The target is a pterin-binding domain-containing protein from the Terrabacteria group.

Target sequence: MASGVARERILVDPGFGFGKTVQQNLEIIRRLRELRVLQLPVVIGPSRKGTIGRVLGGLPVQERVEGTAAAVVVAIINGADVIRVHDVRVMTRVARMTDAIVRSEQGE

Starting minibinder sequence: MKYYLIEELPPDEDEDASVFVVTERDLERFKGVPLYVLTDDGVYIIEFKEVDGKIYVKIEKIKQ

Backbone model:
Amino acid sequence: MASGVARERILVDPGFGFGKTVQQNLEIIRRLRELRVLQLPVVIGPSRKGTIGRVLGGLPVQERVEGTAAAVVVAIINGADVIRVHDVRVMTRVARMTDAIVRSEQGE
Amino acid sequence: MKYYLIEELPPDEDEDASVFVVTERDLERFKGVPLYVLTDDGVYIIEFKEVDGKIYVKIEKIKQ
Repeated sequence: MASGVARERILVDPGFGFGKTVQQNLEIIRRLRELRVLQLPVVIGPSRKGTIGRVLGGLPVQERVEGTAAAVVVAIINGADVIRVHDVRVMTRVARMTDAIVRSEQGE
Repeated sequence: MKYYLIEELPPDEDEDASVFVVTERDLERFKGVPLYVLTDDGVYIIEFKEVDGKIYVKIEKIKQ
């Protein structure tokens, strides 16, 4: 327990892109739900990262939106609570649709 | 579930602003208090603040 900080005010970010290989970054997203053992909200920012460009054959930043959307979808499925993105309008629609699918407990 | 678009306040640097996409449930837990994001690169303080009826996020890095 941190000095004077309530647990509910702590989030974890596994650091997508920070000095990691393409495979390591992909694994972060694939295994993101494993952070649930910490019982802390999860933040991830996959937007426009170089890993996406390299996976898709060397795409420049402005062509990474679809790859970003895929990463966002999988991250949400795997338990991300907060997504930091650049392509706001696009990714909000992606996140809302994904959440409706995976969190359809409110089916009304 | 409702997602909120939370714009980052511009830092002192000339960089593109990012936006946080946060669920309504999480936003209610986060609003108005400093939050600590633990990363392998260090700790960041973020705060979701209301200004004139709109919520923004401010991000500061703690060097540790």

The structures and binding effects described here, however plausible, are computed predictions and have not been measured.

The first mutant combines L5S and S18I, and the modelled complex seems about as tightly bound as before. In the starting binder both residues lie in loops, L5 against target V88 and S18 against target R84. One change removes a hydrophobic side chain and the other adds one, but the mutant cannot be placed reliably on the target, so we cannot tell whether they offset each other. The starting sequence remains the working design.

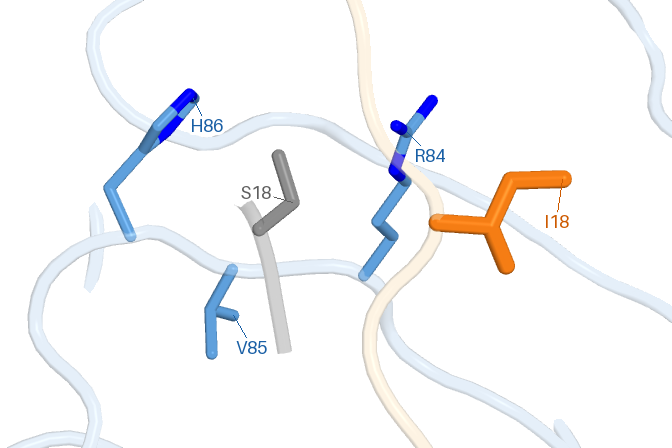
S18I is laid onto the earlier pose near target R84, V85 and H86, with the old side chain gray, the new one orange and the target's residues blue. Here and below, any dashes link polar atoms that lie close in one sampled model; the text counts only contacts that most of the models share.

Our model suggests that D12S enhances recognition of the target. The aspartate in this binder loop has no steady partner, and the serine only grazes target R48. Elsewhere, binder R25 comes to rest against target D99, and binder F48 against target V82. The local contact does not explain the gain, which may instead reflect a shift in how the binder sits. D12S enters the working design.

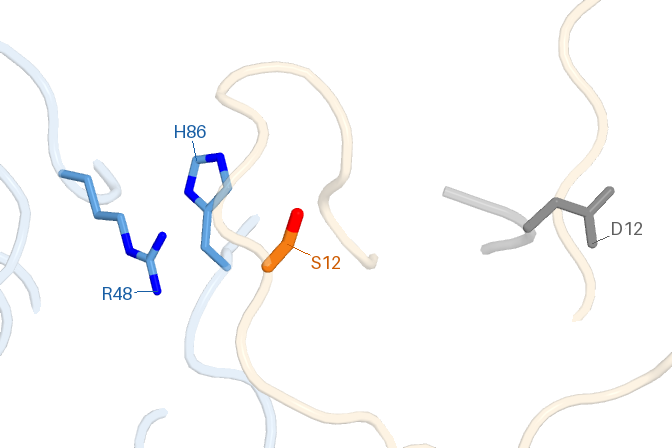
D12S is shown near target R48 and H86, with the old binder laid onto the new pose.

Making V21I and L35F in the binder is expected to lower affinity for the target. Binder V21, in the first strand, pairs its backbone with target I83 and touches target T92. Binder L35, in the second strand, lies against target R9 and L11. Both replacements are hydrophobic but larger, so crowding is possible, although there is no dependable structure to show it. Neither is kept.

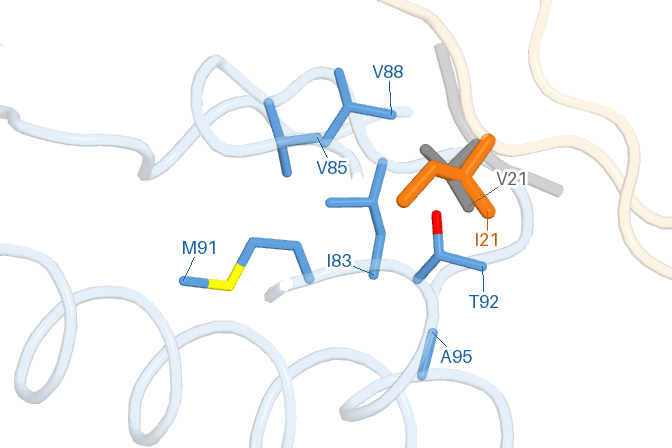
V21I is shown among target I83, V85, V88, M91, T92 and A95.

For S12L with F48V, the predicted effect on binding is unfavorable. Binder S12 lightly touches target R48, while binder F48, in the third strand, meets target V82. A valine may be too short to preserve that hydrophobic contact, but the mutant's placement is uncertain, and the loop change could also be responsible. The working design stays as it is.

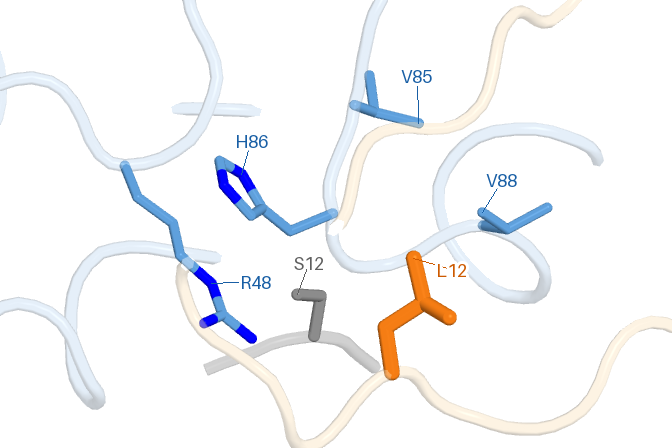
S12L is shown with target R48, V85, H86 and V88.

With R25Q and L35R introduced, the binder's predicted affinity falls. Binder R25, in the helix, hydrogen-bonds to the backbone of target I76 and A80 and forms a salt bridge with target D99, which neutral glutamine cannot do. L35R would put a positive charge beside target R9 and the nonpolar target L11. Either could be costly, and no reliable pose helps us choose between them. Both changes are dropped.

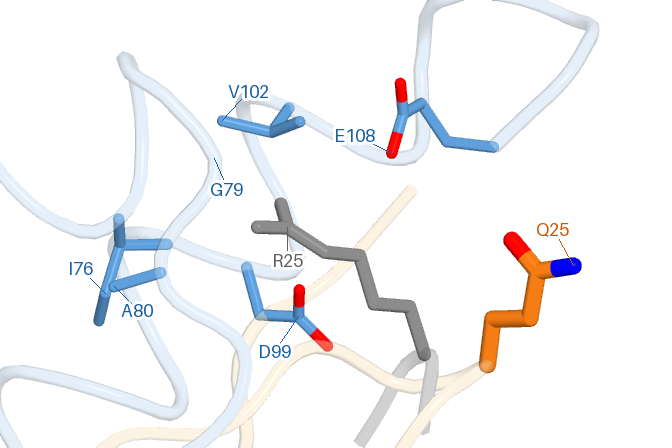
R25Q is laid onto the earlier pose near target I76, A80 and D99.

Owing to V19H and D26S, the modelled complex strengthens. In the binder's first strand, H19 keeps the backbone pairing with target V85 and the contact with target V88, and now also leans on V85. In the helix, binder D26 sits close to target D81, acid against acid, whereas serine offers D81 a hydrogen bond. Relief of that repulsion is an attractive explanation, but neither change is tested alone.

Other contacts shift too. Binder S12 gains backbone pairing with target H86, and binder A17 takes over from S18 in hydrogen-bonding to target R84, while binder F20 loses touch with target V43. Both changes join the working design.

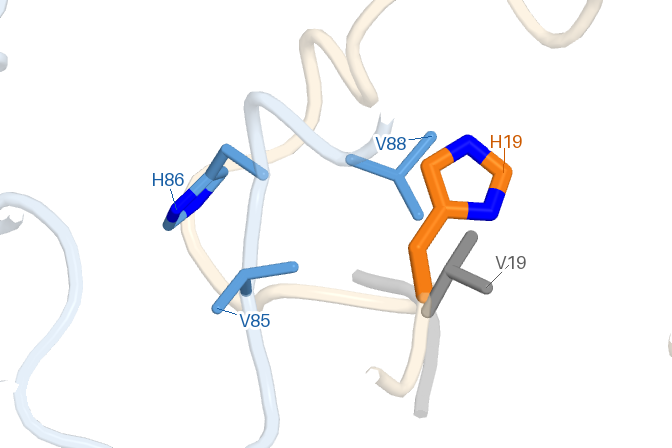
V19H is shown beside target V85, H86 and V88.

With L35F on its own, the predicted complex seems about as tightly bound as that of the working design. The ring keeps contact with target R9 and trades target L11 for target P41, one nonpolar partner for another. This tolerance points toward V21I as the cause of the earlier loss, though the surrounding sequence has since changed. We keep L35.

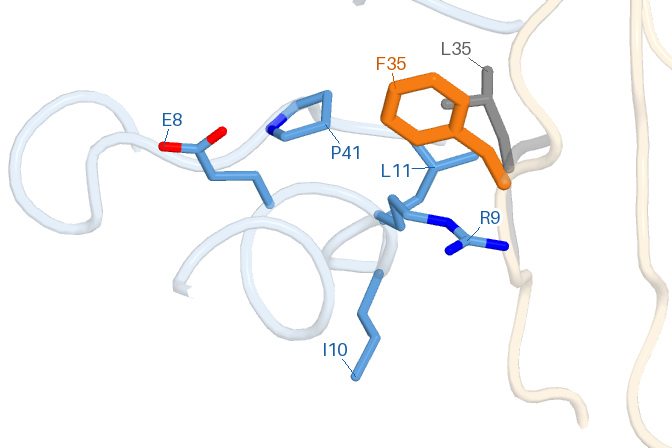
L35F is shown with target R9, L11 and P41.

Our model suggests that V22R with V33Q hinders recognition of the target. Binder V22, in the first strand, brushes target D81 and V82, while the arginine brushes target D81 and D99 without forming a salt bridge. Binder loop position 33 touches target R9 either way. Binder S26 loses its hydrogen bond to target D81, which may contribute to the decline. The pair is set aside.

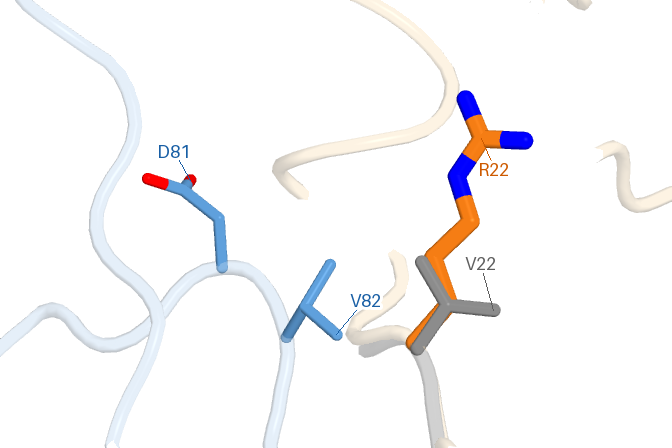
V22R is shown next to target D81 and V82.

Together, S12E and V21Q in the binder are expected to lower affinity sharply. Binder S12 and V21 pair through their backbones with target H86 and I83, respectively, and the valine side chain nestles among target V85, M91 and T92. Glutamine would bring a polar amide into this largely nonpolar patch, where its hydrogen-bonding needs might go unmet. This remains an inference, since the mutant has no trustworthy pose and the glutamate may contribute. Neither change is retained.

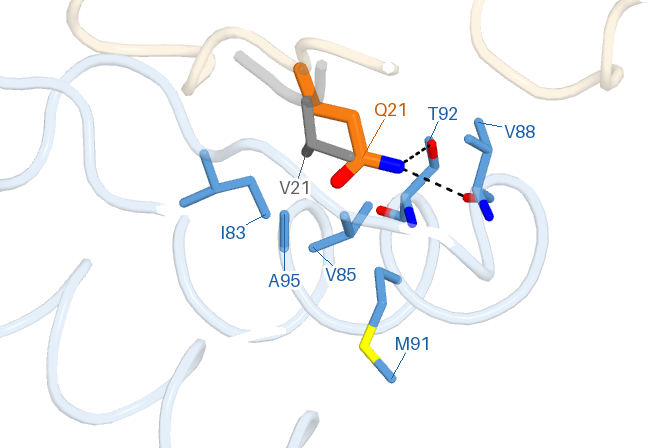
V21Q is shown among target I83, V85, V88, M91 and T92.

For V22A with F48N, the computed effect on binding is strongly unfavorable. Binder V22 and F48 both lightly touch target V82, and V22 also grazes target D81. Such faint contacts hardly explain so large a loss, and the mutant's position is unresolved. Removing hydrophobic bulk from two strands might also weaken the binder's own fold. The working design is unchanged.

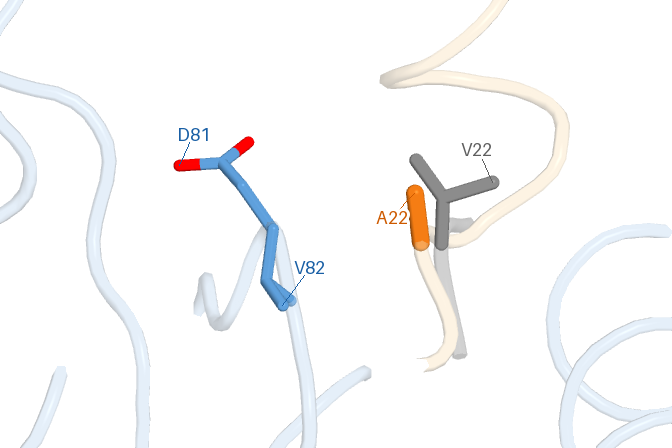
V22A is shown beside target D81 and V82.

With S18G and F30L introduced, predicted affinity rises. Binder S18, just before the first strand, only skims target V85, whereas glycine makes a backbone hydrogen bond to target R84, as binder A17 gives up its own. Glycine can adopt backbone angles that other residues disfavor, which may help here. In the helix, L30 retains the phenylalanine's contact with target P41.

Along the first strand, binder F20, V21 and V22 now settle against target V43, V88 and V82, respectively, suggesting a closer fit. The credit belongs to the pair, and both changes are carried forward.

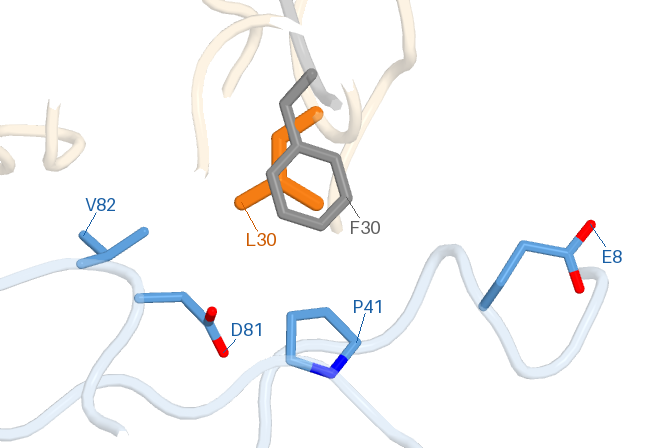
F30L is shown with target E8, P41, D81 and V82.

Owing to T23P, the modelled complex weakens. Binder T23, in the loop between the first strand and the helix, touches target I76 and D81 and hydrogen-bonds to the D81 backbone. Proline keeps only the I76 contact. It has neither a backbone NH nor a hydroxyl, which probably accounts for the missing bonds. A new bond from binder S26 to the target D81 backbone apparently does not compensate, and T23 stays.

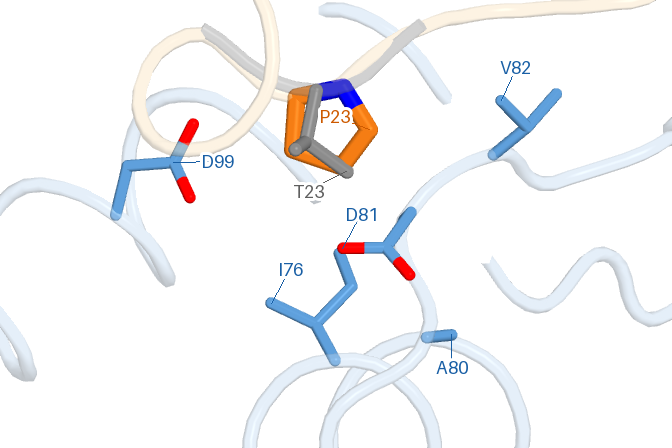
T23P is shown near target I76, A80, D81 and V82.

With E7R, the computed complex seems about as tightly bound as before. Binder E7 lies in a loop at the fringe of target R89, and the arginine finds no steady partner. Reversing a charge so loosely engaged appears to cost little, even though binder L35 loses its packing with target L11, and binder Y44 its packing with target R84. The change is not adopted.

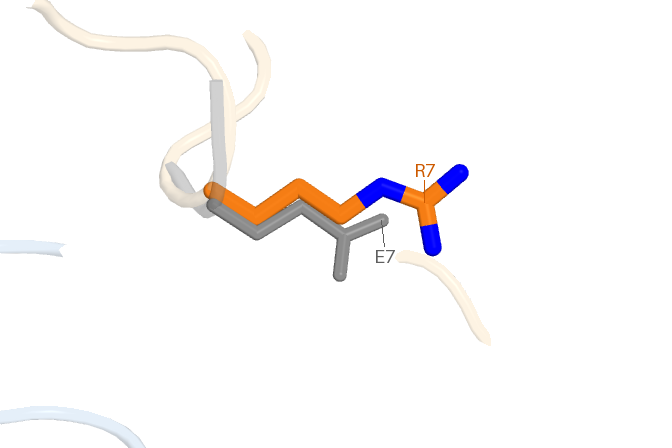
E7R is shown with no target residue close enough to be drawn.

Our model suggests that P11Q with F20T greatly hinders recognition of the target. Binder P11, in a loop, makes only glancing contact with target R48, H86 and D87. Binder F20, in the first strand, lies across target V43, V82 and R84. A small, polar threonine is unlikely to cover that surface, but the mutant's binding geometry is uncertain, and losing proline could also loosen the loop. Both are discarded.

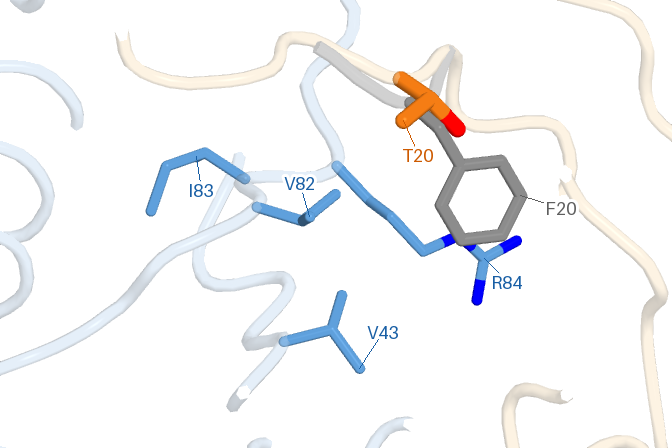
F20T is shown against target V43, V82, I83 and R84.

Making E15Q and A17S in the binder is expected to leave affinity essentially intact. Binder E15 makes a backbone hydrogen bond to target H86 that the glutamine lacks, while binder position 17 just reaches target R84 and H86 as either residue. Binder V21 also slips away from target V88. This stretch of loop seems to tolerate modest changes, but they bring no clear gain and are not kept.

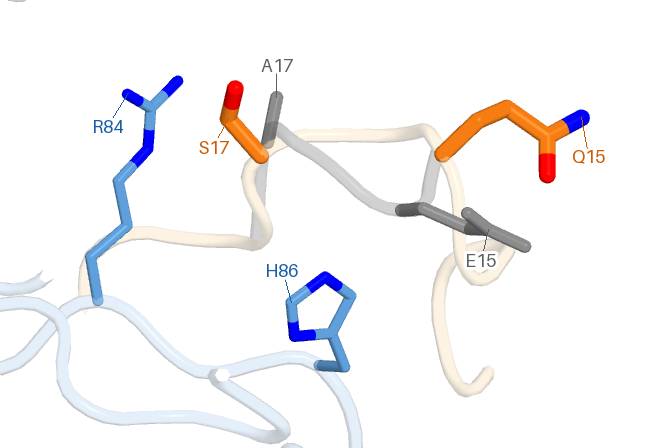
A17S and E15Q are shown near target R84 and H86.

For F20M alone, the predicted effect on binding is strongly unfavorable. Methionine touches the same target residues as phenylalanine: V43, V82 and R84. Elsewhere, however, binder G18 loses its hydrogen bond to target R84, binder V21 its contact with target V88, and binder Y36 its packing against target R9. Having the same neighbors need not mean fitting equally well. A broad, rigid ring may seat the strand in a way that neither flexible methionine nor small threonine can. F20 remains.

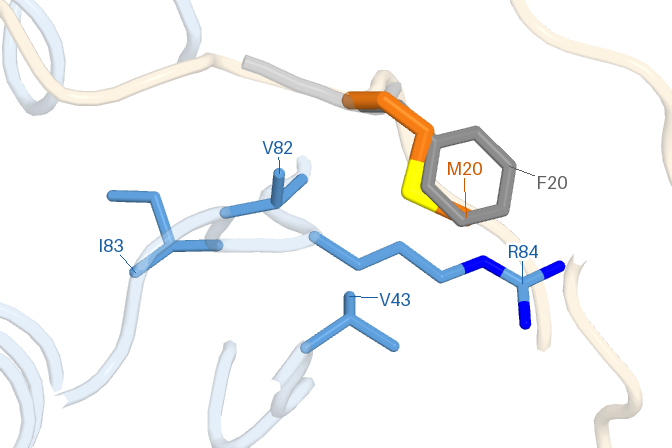
F20M is shown against target V43, V82, I83 and R84.

With L35I and Y36H introduced, the binder's modelled affinity falls. In the second strand, I35 keeps the contacts with target R9 and L11 and adds target I10. Binder H36 preserves backbone pairing with target R9 and L11 but loses the tyrosine's packing against R9. The smaller ring may cover the arginine less well, or the isoleucine's branching may fit poorly, and this pair cannot separate the two. Neither is carried forward.

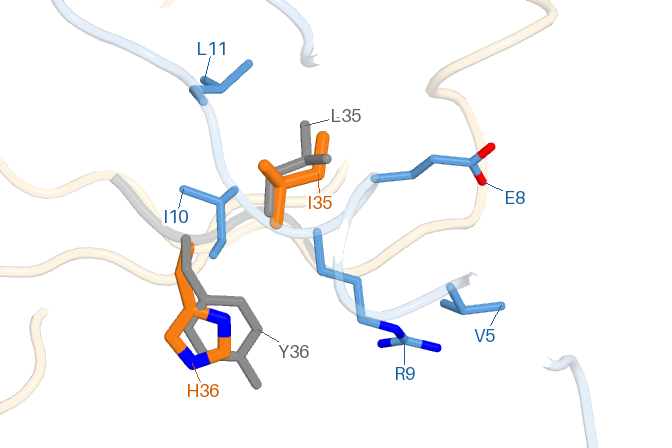
Y36H and L35I are shown with target V5, E8, R9, I10 and L11.

The best design overall carries D12S, S18G, V19H, D26S and F30L. It is predicted to bind far better than the starting design, with moderate confidence in its modelled interface.

Final sequence: MKYYLIEELPPSEDEDAGHFVVTERSLERLKGVPLYVLTDDGVYIIEFKEVDGKIYVKIEKIKQ

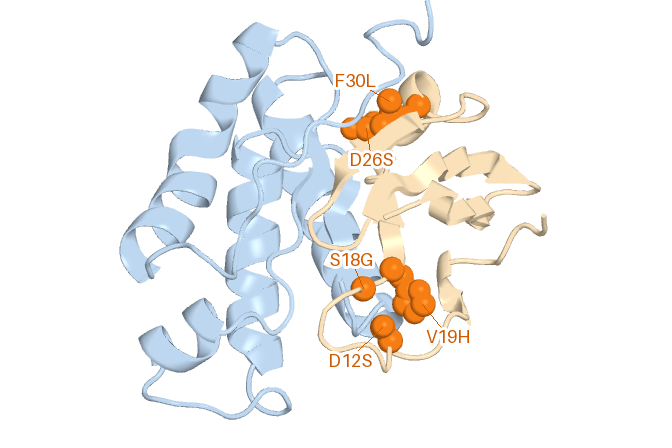
The whole final complex is shown with the target pale blue, the binder pale orange and the side chains that differ from the start as orange spheres.

The predictions favor a binder that pairs its backbone with the target's. Binder H19, V21 and T23 bond to target V85, I83 and D81, binder Y36 to target R9 and L11, and binder S12 to target H86. The clearest side-chain preferences, each isolated by a single change, are phenylalanine over methionine at binder position 20, facing target V43, V82 and R84, threonine over proline at 23, and serine over aspartate at 12. Position 35 accepts leucine or phenylalanine.

Paired changes give more tentative advice. In the binder, the predictions favor glycine at 18 with leucine at 30, and histidine at 19 with a small, neutral hydrogen-bond donor at 26, beside target D81. They also favor keeping valines at 21 and 22, arginine at 25, and the aromatic side chains of Y36 and F48. They argue against losing the ring at 20 or putting proline at 23 and, less certainly, against an acid at 26, a positive charge at 22 or 35, or a larger or polar side chain at 21.